How can a small protein cover a surface where greasy side chains lie among charges of both signs? It must bury the hydrocarbon while finding partners for the polar groups it cuts off from water. That is the problem posed by this site on HisH, a subunit of bacterial imidazole glycerol phosphate synthase.

Target sequence: MILVIDYGVGNVGSIRKMLLKGGIEDVLISGSQEDLERAEKLVLPGVGSFDDAMSRLRASGLVPALERRVLEDGVPVLGICLGMHMLGRSSEEGVLPGLGWIDAETVRLEAPEGFRVPHIGWNAVSASNGSPLFAEITPEDRFYFLHSYEIRCDDSAEVSAESEYGRRFTCAVRRGNLHGVQFHPEKSHGAGRRLLSSFARET

Starting binder: QPPPSGSSEDAKDRLKEKLVEYAYSLYDGAERRHRHRHRRRRGRRGGSSEDRRRAKRRRILLDRAMYRALYKIWELLDDDDDD

Structure prediction before any mutation:
């Protein structure tokens, strides 16, 4: 069973719908500790405010169980957009600490003249560290981006994909069983479907 | 650039692009109104660390508002994508 964690934030319905389209049927949207304890894989969604999302996740009471399942039991987790930022230490968008599972910080997206922030629209990605998320992704595939902040890893080995928006930036990360993407696979048509199916099947 | 697709998907992608441009126009307009209001009230203020912190906070609030509205619109539009 794949659990899309419902802590009051994120596009949980769209994520489940895209997993179903990829043939992944055992998908649950839930905020219960019971479901978290029996999940085989986790999706951490998020959109909007970093502090609001972190505050809601911590107030849910789920963080101790999440830490055990992810850090001790090795359950795979995919953080999507803001959910990826929450895996790191901090974000310039807010003042609350992140989960701190990946040694990374989130900073305002740097864009040269002629490139608007937020970055909105379809863009290509370049996979760089053999992440199974990109096993069925080609250079012609496009993903949908909507973000004003970018993650920066202390260790470049944890960058699993980059994209370009006036300059190169990190669009996916991996540390063991921890995965994150900046783009929205739940809004990325066939490429998003294949990436989510690869998470479900190959991690 | 949207992925190559049939005419139905092209029409939806064009609508999404128009919504994006509209969202940017609202964002830019709100940014200009805040800057004009700030200059009138403060006169010659500029370049201070306090001004930079205020601008950062304002940008964060505009980003949140844009994300919320734009993503909701896309969620509604995408419900018809595969039908």
């Amino acid at each position: 069973m794949i659990l899309v964690i419902d802590y009051g934030v994120g596009n949980v319905g769209s994520i489940r719908k895209m997993l179903l389209k990829g043939g992944i049927e055992d998908v649950l949207i839930s905020g219960s500790q019971e479901d978290l304890e029996r999940a085989e894989k986790l999706v951490l969604p998020g959109v909007g405010s970093f502090d609001d999302a972190m505050s809601r996740l911590r107030a849910s009471g789920l963080v101790p169980a999440l830490e055990r399942r992810v850090l001790e039991d090795g359950v795979p987790v995919l953080g999507i957009c803001l959910g990826m930022h929450m895996l790191g230490r901090s974000s310039e968008e807010g003042v609350l600490p992140g989960l701190g599972w990946i040694d990374a910080e989130t900073v305002r997206l740097e864009a040269p003249e002629g490139f608007r922030v937020p970055h909105i629209g379809w863009n290509a990605v370049s996979a760089s560290n053999g992440s199974p998320l990109f096993a069925e992704i080609t250079p012609e595939d496009r993903f949908y981006f909507l973000h004003s902040y970018e993650i920066r890893c202390d260790d470049s080995a944890e960058v699993s994909a980059e994209s370009e928006y006036g300059r190169r930036f990190t669009c996916a990360v991996r540390r063991g069983n921890l995965h994150g993407v900046q783009f929205h696979p739940e809004k990325s048509h066939g490429a998003g479907r294949r990436l989510l199916s690869s998470f479900a099947r190959e991690t | 650039q949207p992925p190559p697709s049939g005419s139905s998907e092209d029409a939806k992608d064009r609508l999404k692009e128009k919504l994006v441009e509209y969202a940017y126009s609202l964002y830019d307009g709100a940014e200009r109104r805040h800057r004009h209001r700030h200059r009138r009230r403060r006169g010659r203020r500029g370049g201070s660390s306090e001004d930079r912190r205020r601008a950062k906070r304002r940008r964060i609030l505009l980003d949140r508002a844009m994300y919320r509205a734009l993503y909701k619109i896309w969620e509604l539009l995408d419900d018809d994508d595969d039908d």

The 83-residue minibinder meets the target mainly through two helices. Each variant is built on the best design so far, called the reference, and compared with it. All structures and binding effects here are computed, and only experiments could confirm them.

## Variant 1: both helices

Q: What happens when the binder takes Y24→H/Y71→K/E75→R?

A: It comes out behind in the prediction and is dropped. In the reference, Y24 lies against target R116, P118 and I120 and hydrogen-bonds to the P118 backbone. Y71 hydrogen-bonds to target N11 and E186, while E75 only grazes the target. The variant has no reliable pose, and no single replacement can be blamed.

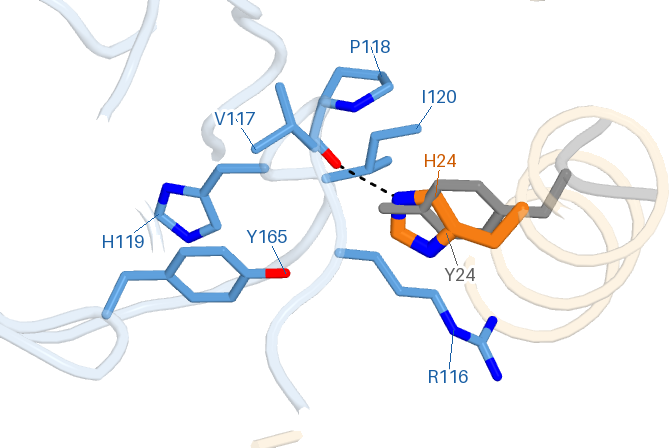
Y24→H near target R116, P118 and I120, with the old side chain gray, the new one orange and target residues blue. Each close-up shows one of several predicted models, with close polar atoms joined by dashes; a bond that most other predictions lack is treated as absent in the text.

## Variant 2: positions 24, 60 and 75

Q: How does Y24→E/I60→S/E75→R fare?

A: This variant is expected to be a weaker binder and is set aside. It removes the Y24 ring and the bulk that I60 rests on target E93. Lost packing is a plausible cause, but the pose is too uncertain to tell.

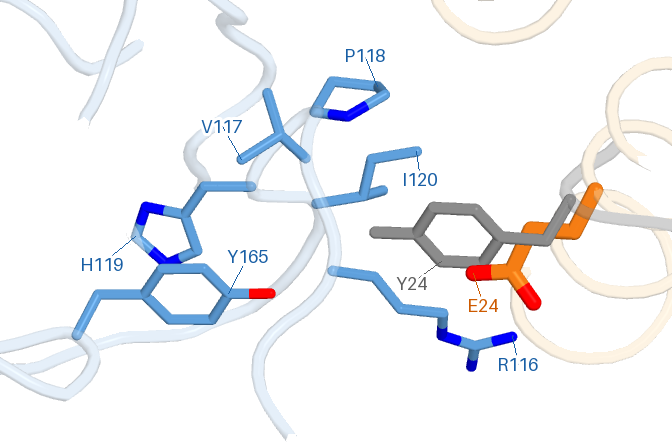
Y24→E by target R116, P118 and I120, with the variant laid onto the earlier design's pose.

## Variant 3: arginine to alanine

Q: What does R59→A do in the second helix?

A: Predicted affinity decreases, so R59 stays. This arginine packs against target R108 despite their like charges. Removing the repulsion might seem helpful, yet the alanine variant finds no dependable pose. Perhaps the packing outweighs the electrostatic cost.

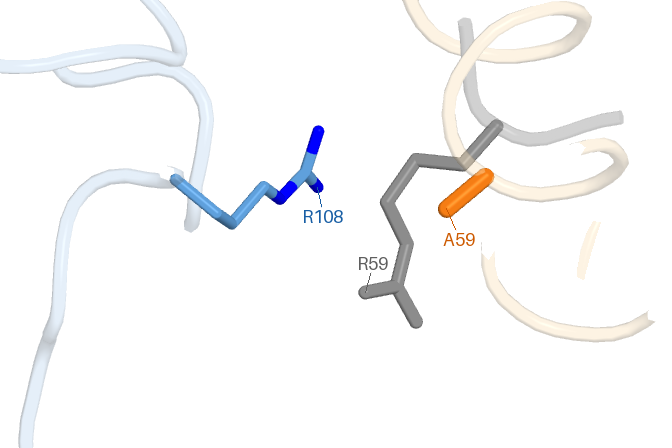
R59→A beside target R108.

## Variant 4: aspartate to glutamate

Q: What follows from D63→E, one helical turn along?

A: The replacement is predicted to be beneficial and enters the reference. Like aspartate, glutamate forms a salt bridge with target R108 and a hydrogen bond with S148, but it also packs on P118. Its extra methylene probably adds contact without sacrificing charge pairing. Elsewhere, binder E9 gains contact with target H189.

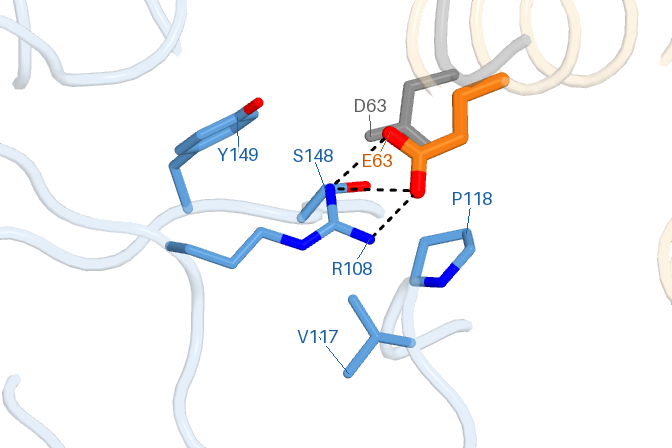
D63→E among target R108, P118 and S148.

## Variant 5: glutamate to methionine

Q: Does E31→M, in the first helix, matter?

A: It is expected to enhance affinity and is carried forward. Neither side chain touches the target consistently. Binder R64 gains a salt bridge to target E93, but local contacts do not explain the improvement.

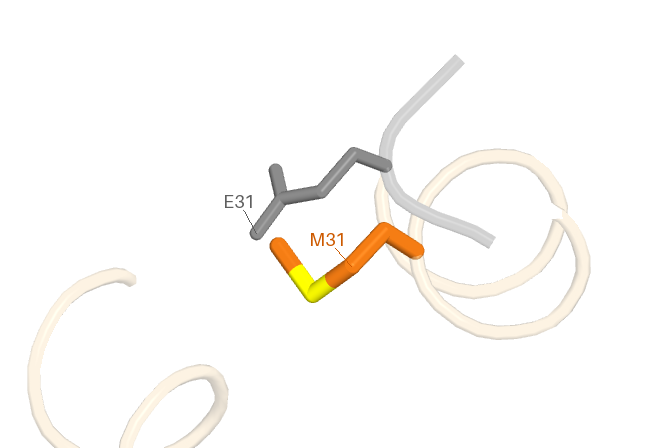
E31→M, with no target residue close enough to draw.

## Variant 6: glutamate to leucine

Q: How does E75→L, late in the second helix, compare?

A: The variant is expected to bind more weakly, and E75 remains. Glutamate has no steady partner here, and leucine merely brushes target N11. Despite gains elsewhere, binder E63 loses its hydrogen bond to target S148, and binder Y67 leaves target P118. The cost may therefore be indirect.

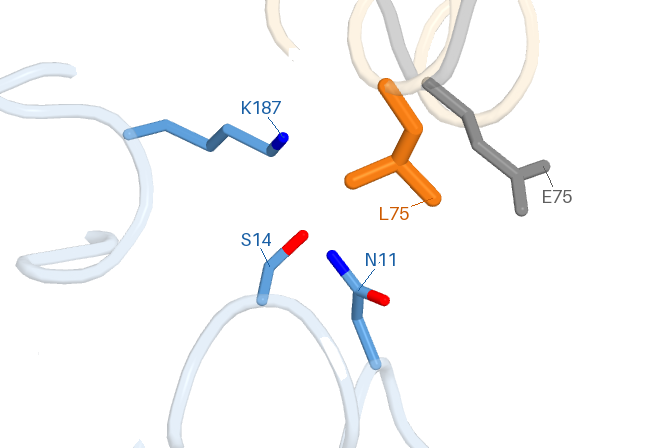
E75→L near target N11, S14 and K187.

## Variant 7: tyrosine to leucine

Q: What is the effect of Y71→L in the same helix?

A: It is predicted to be neutral, so the reference stands. Tyrosine packs on target V47, L146 and H184 and hydrogen-bonds to the histidine. Leucine keeps only V47 and L146, suggesting that this hydrophobic contact is sufficient.

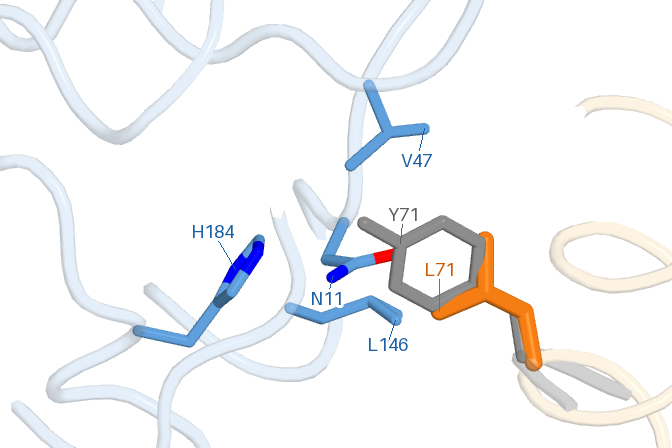
Y71→L among target V47, L146 and H184.

## Variant 8: tyrosine to methionine

Q: And Y24→M, in the first helix?

A: Predicted affinity decreases, and tyrosine is retained. Methionine still covers target R116, P118 and I120, but has no hydroxyl to bond with the P118 backbone. Binder K56, R59 and E63 also lose contacts, although D28 and L70 gain some. Hydrophobic coverage alone appears insufficient here.

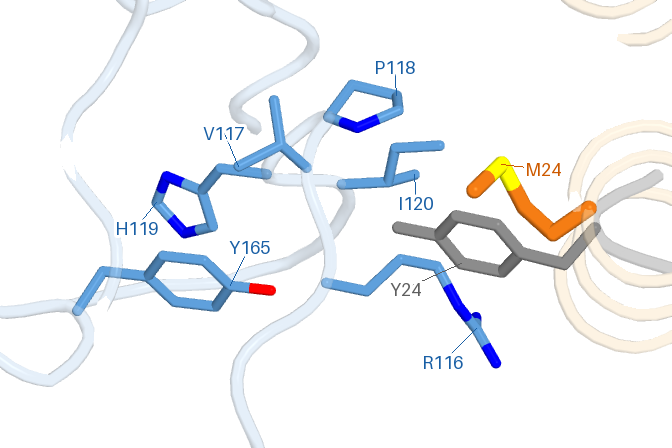
Y24→M against target R116, P118 and I120.

## Variant 9: valine to isoleucine

Q: What comes of V20→I, a turn earlier?

A: It is predicted to be deleterious and is not kept. Both side chains rest on target I120. Binder Y27, I60 and L70 gain packing, while P2 and P3 leave target W122. The extra carbon may shift the binder, though the contacts give no clear cause.

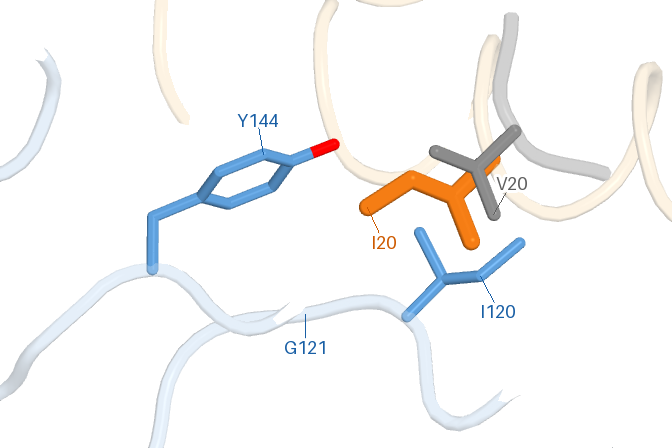
V20→I near target I120 and Y144.

## Variant 10: tyrosine to arginine

Q: What happens with Y67→R, midway along the second helix?

A: The variant comes out ahead in the prediction and becomes the reference. Tyrosine packs on target P118 and L146 and hydrogen-bonds to S148. Arginine keeps that packing and a bond to S148, and adds contact with H147 and a salt bridge to E93. Some neighboring hydrogen bonds are lost or rearranged. Arginine probably suits this spot because its hydrocarbon stem can pack while its charged tip reaches an acid.

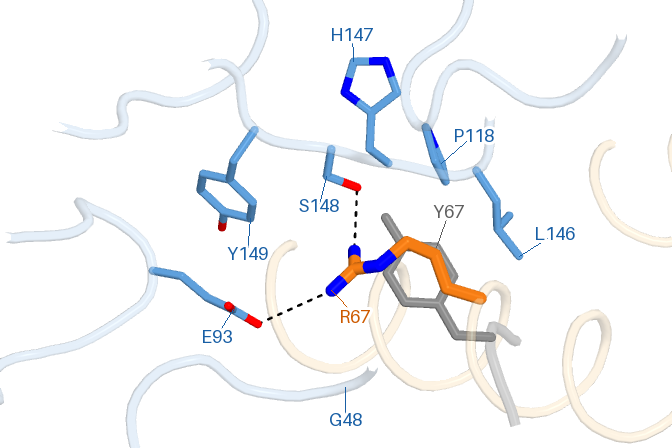
Y67→R among target E93, P118, L146, H147 and S148.

## Variant 11: tyrosine to leucine

Q: How does the binder respond to Y24→L?

A: Predicted affinity decreases sharply, and the variant is discarded. Tyrosine contacts target R116 and I120 and bonds to the P118 backbone, whereas leucine reaches only R116. The salt bridge to R116 also passes from binder E21 to D28. Leucine seems to lack both the reach and the hydrogen-bond donor.

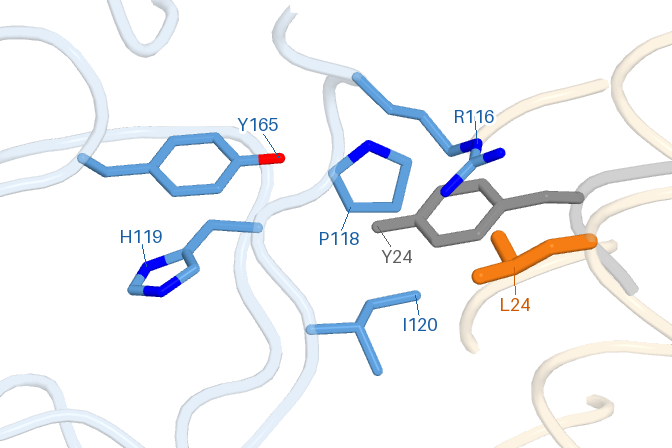
Y24→L near target R116, P118 and I120.

## Variant 12: tyrosine to valine

Q: What about Y24→V?

A: This is expected to be a much weaker binder, so Y24 stays. Valine touches target R116 and I120 but cannot make the backbone hydrogen bond. Binder Y27 picks up contacts nearby, while E9, V20 and E21 lose theirs. Methionine, leucine and valine all forfeit that bond, suggesting that the ring and its hydroxyl help position the helix.

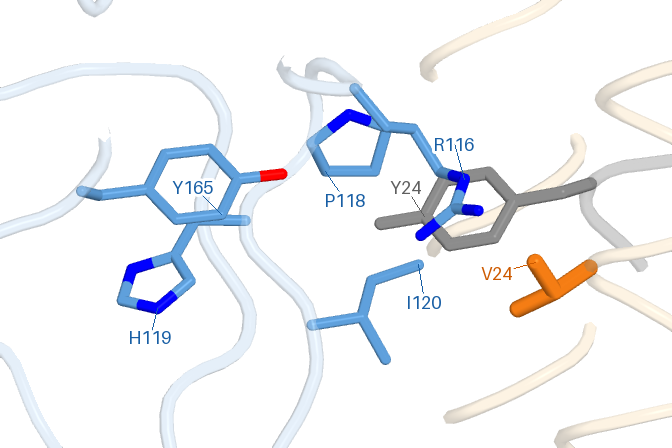
Y24→V near target R116, P118 and I120.

## Variant 13: the N-terminal loop

Q: Does P4→D change anything?

A: Predicted affinity is essentially unchanged, and proline stays. Neither residue has a lasting target contact, so the new charge presumably faces water.

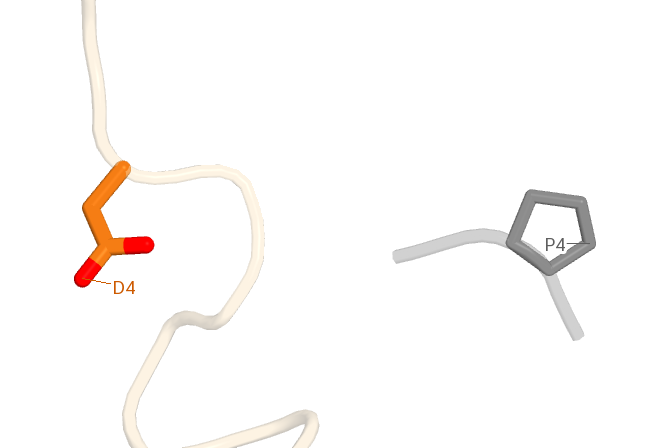
P4→D, with the old binder laid onto the new pose and no target residue near enough to draw.

## Variant 14: three acidic positions

Q: What results from D13→G/E63→A/E75→D?

A: The variant falls far behind in the prediction and is abandoned. In the reference, D13 hydrogen-bonds to target H189, E63 engages target R108, P118 and S148, and E75 now hydrogen-bonds to target N11. All are shortened, and glycine may also loosen the first helix. With no trustworthy pose, their effects cannot be separated.

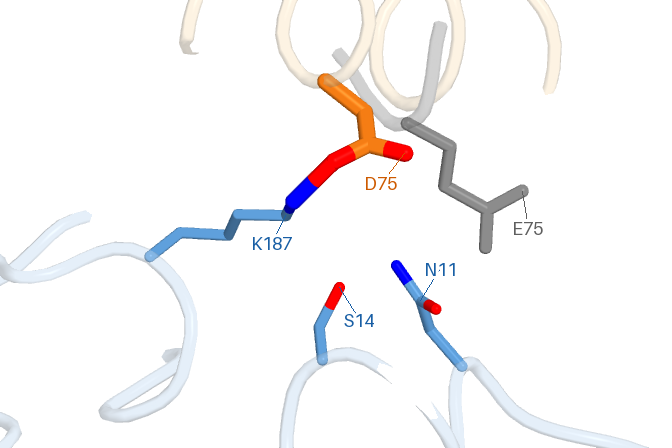
E75→D near target N11, S14 and K187.

## Variant 15: helices and tail

Q: How does K16→E/L70→A/D81→P compare?

A: The combination is expected to enhance affinity, and all three replacements join the reference. K16 has no steady partner, whereas E16 forms a salt bridge with target K187. L70 packs on target I120, and the smaller A70 touches both I120 and L146. Position 81, in the tail, holds no stable contact either way.

Binder Y27 also engages target V117 and P118, while E63 and Y71 each lose a hydrogen bond. Charge pairing and closer approach are plausible contributors, but no replacement is tested alone.

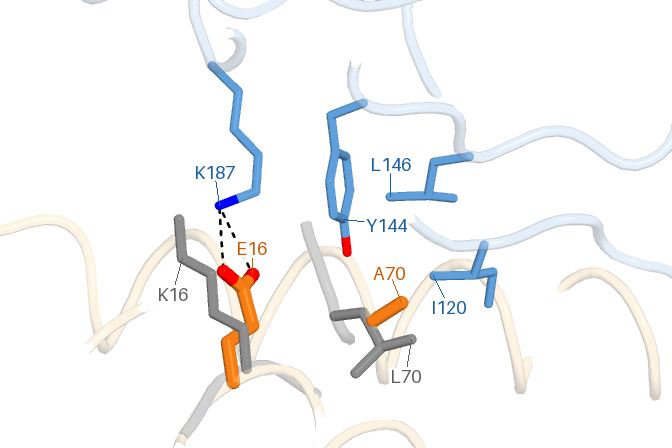
L70→A and K16→E near target I120, Y144, L146 and K187.

## Variant 16: the N-terminal loop

Q: What does P4→D do on this new reference?

A: Again it is predicted to be neutral and is not adopted. Position 4 still makes no sustained contact with the target.

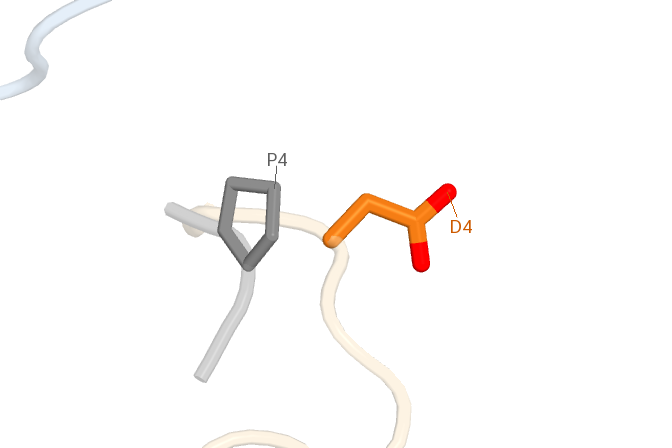
P4→D, with no target residue within drawing range.

## Variant 17: tyrosine to phenylalanine

Q: What is the result of Y71→F?

A: It comes out level in the prediction, leaving Y71 in place. Tyrosine packs on target N11 and V47 and hydrogen-bonds to N11; phenylalanine instead packs on V47, L146 and H184. As with leucine here, nonpolar contact apparently suffices.

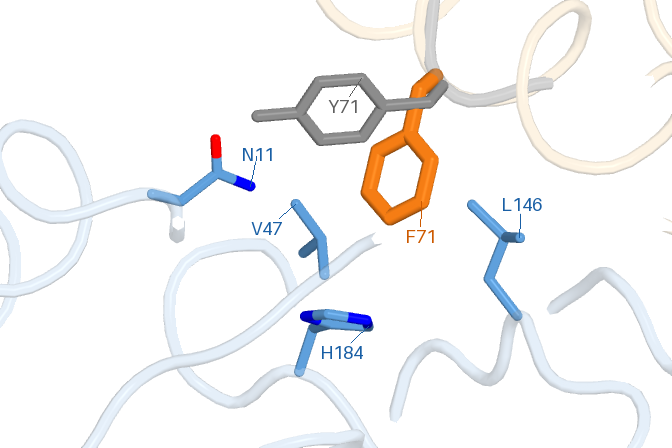
Y71→F among target N11, V47, L146 and H184.

## Variant 18: alanine to leucine

Q: Does A11→L, early in the first helix, make a difference?

A: Predicted affinity holds about steady, and alanine remains. Neither residue keeps in touch with the target. Binder E16 gains packing on target Y144, with no evident benefit.

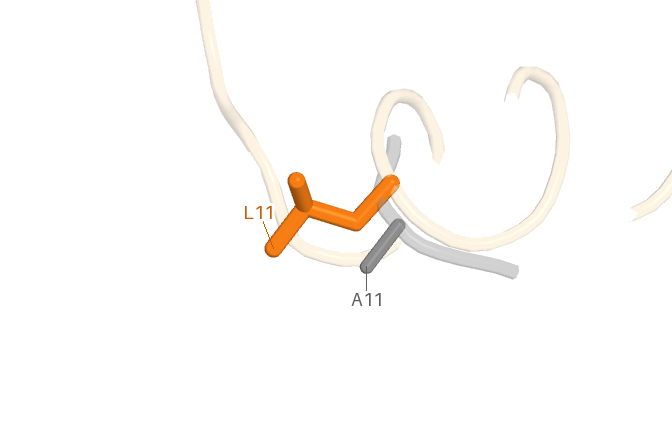
A11→L, with no target residue near enough to show.

## What the target wants

The best design is variant 15, carrying K16→E/E31→M/D63→E/Y67→R/L70→A/D81→P. It comes out far ahead of the start in the prediction, with a confidently modelled interface.

Final binder: QPPPSGSSEDAKDRLEEKLVEYAYSLYDGAMRRHRHRHRRRRGRRGGSSEDRRRAKRRRILLERAMRRAAYKIWELLDDDPDD

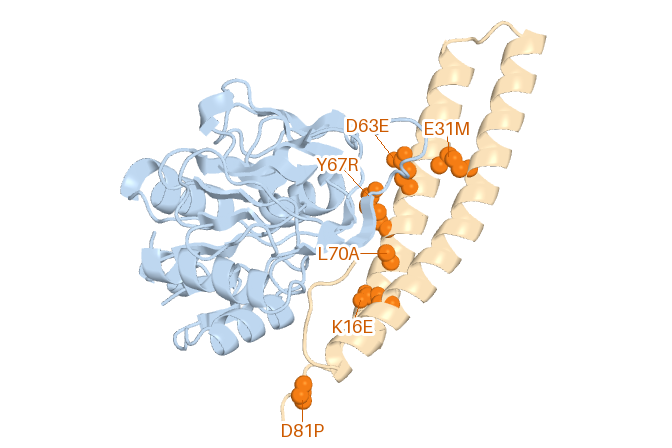
The whole final complex, with the target pale blue, the binder pale orange and side chains that differ from the start as orange spheres.

The predictions favor packing over target P118, I120 and L146, surrounded by complementary charges. The clearest preference is tyrosine at binder position 24, which both packs and hydrogen-bonds to the target backbone. Binder V20, Y27, M66, A70 and W74 fill out the packed surface. Position 71 accepts tyrosine, phenylalanine or leucine, so a bulky hydrophobe seems enough.

Long charged side chains are favored at binder positions 63 and 67: glutamate toward target R108 and arginine toward target E93. In the final model, binder E16 also pairs with target K187, binder E21 and D28 with target R116, and binder D13 hydrogen-bonds to target H189, though none is tested singly. Methionine is preferred to glutamate at binder position 31, for unclear reasons.

The predictions argue against aliphatic replacements for binder Y24, isoleucine at 20, leucine at 75, and trimming R59 to alanine merely because it faces another positive charge.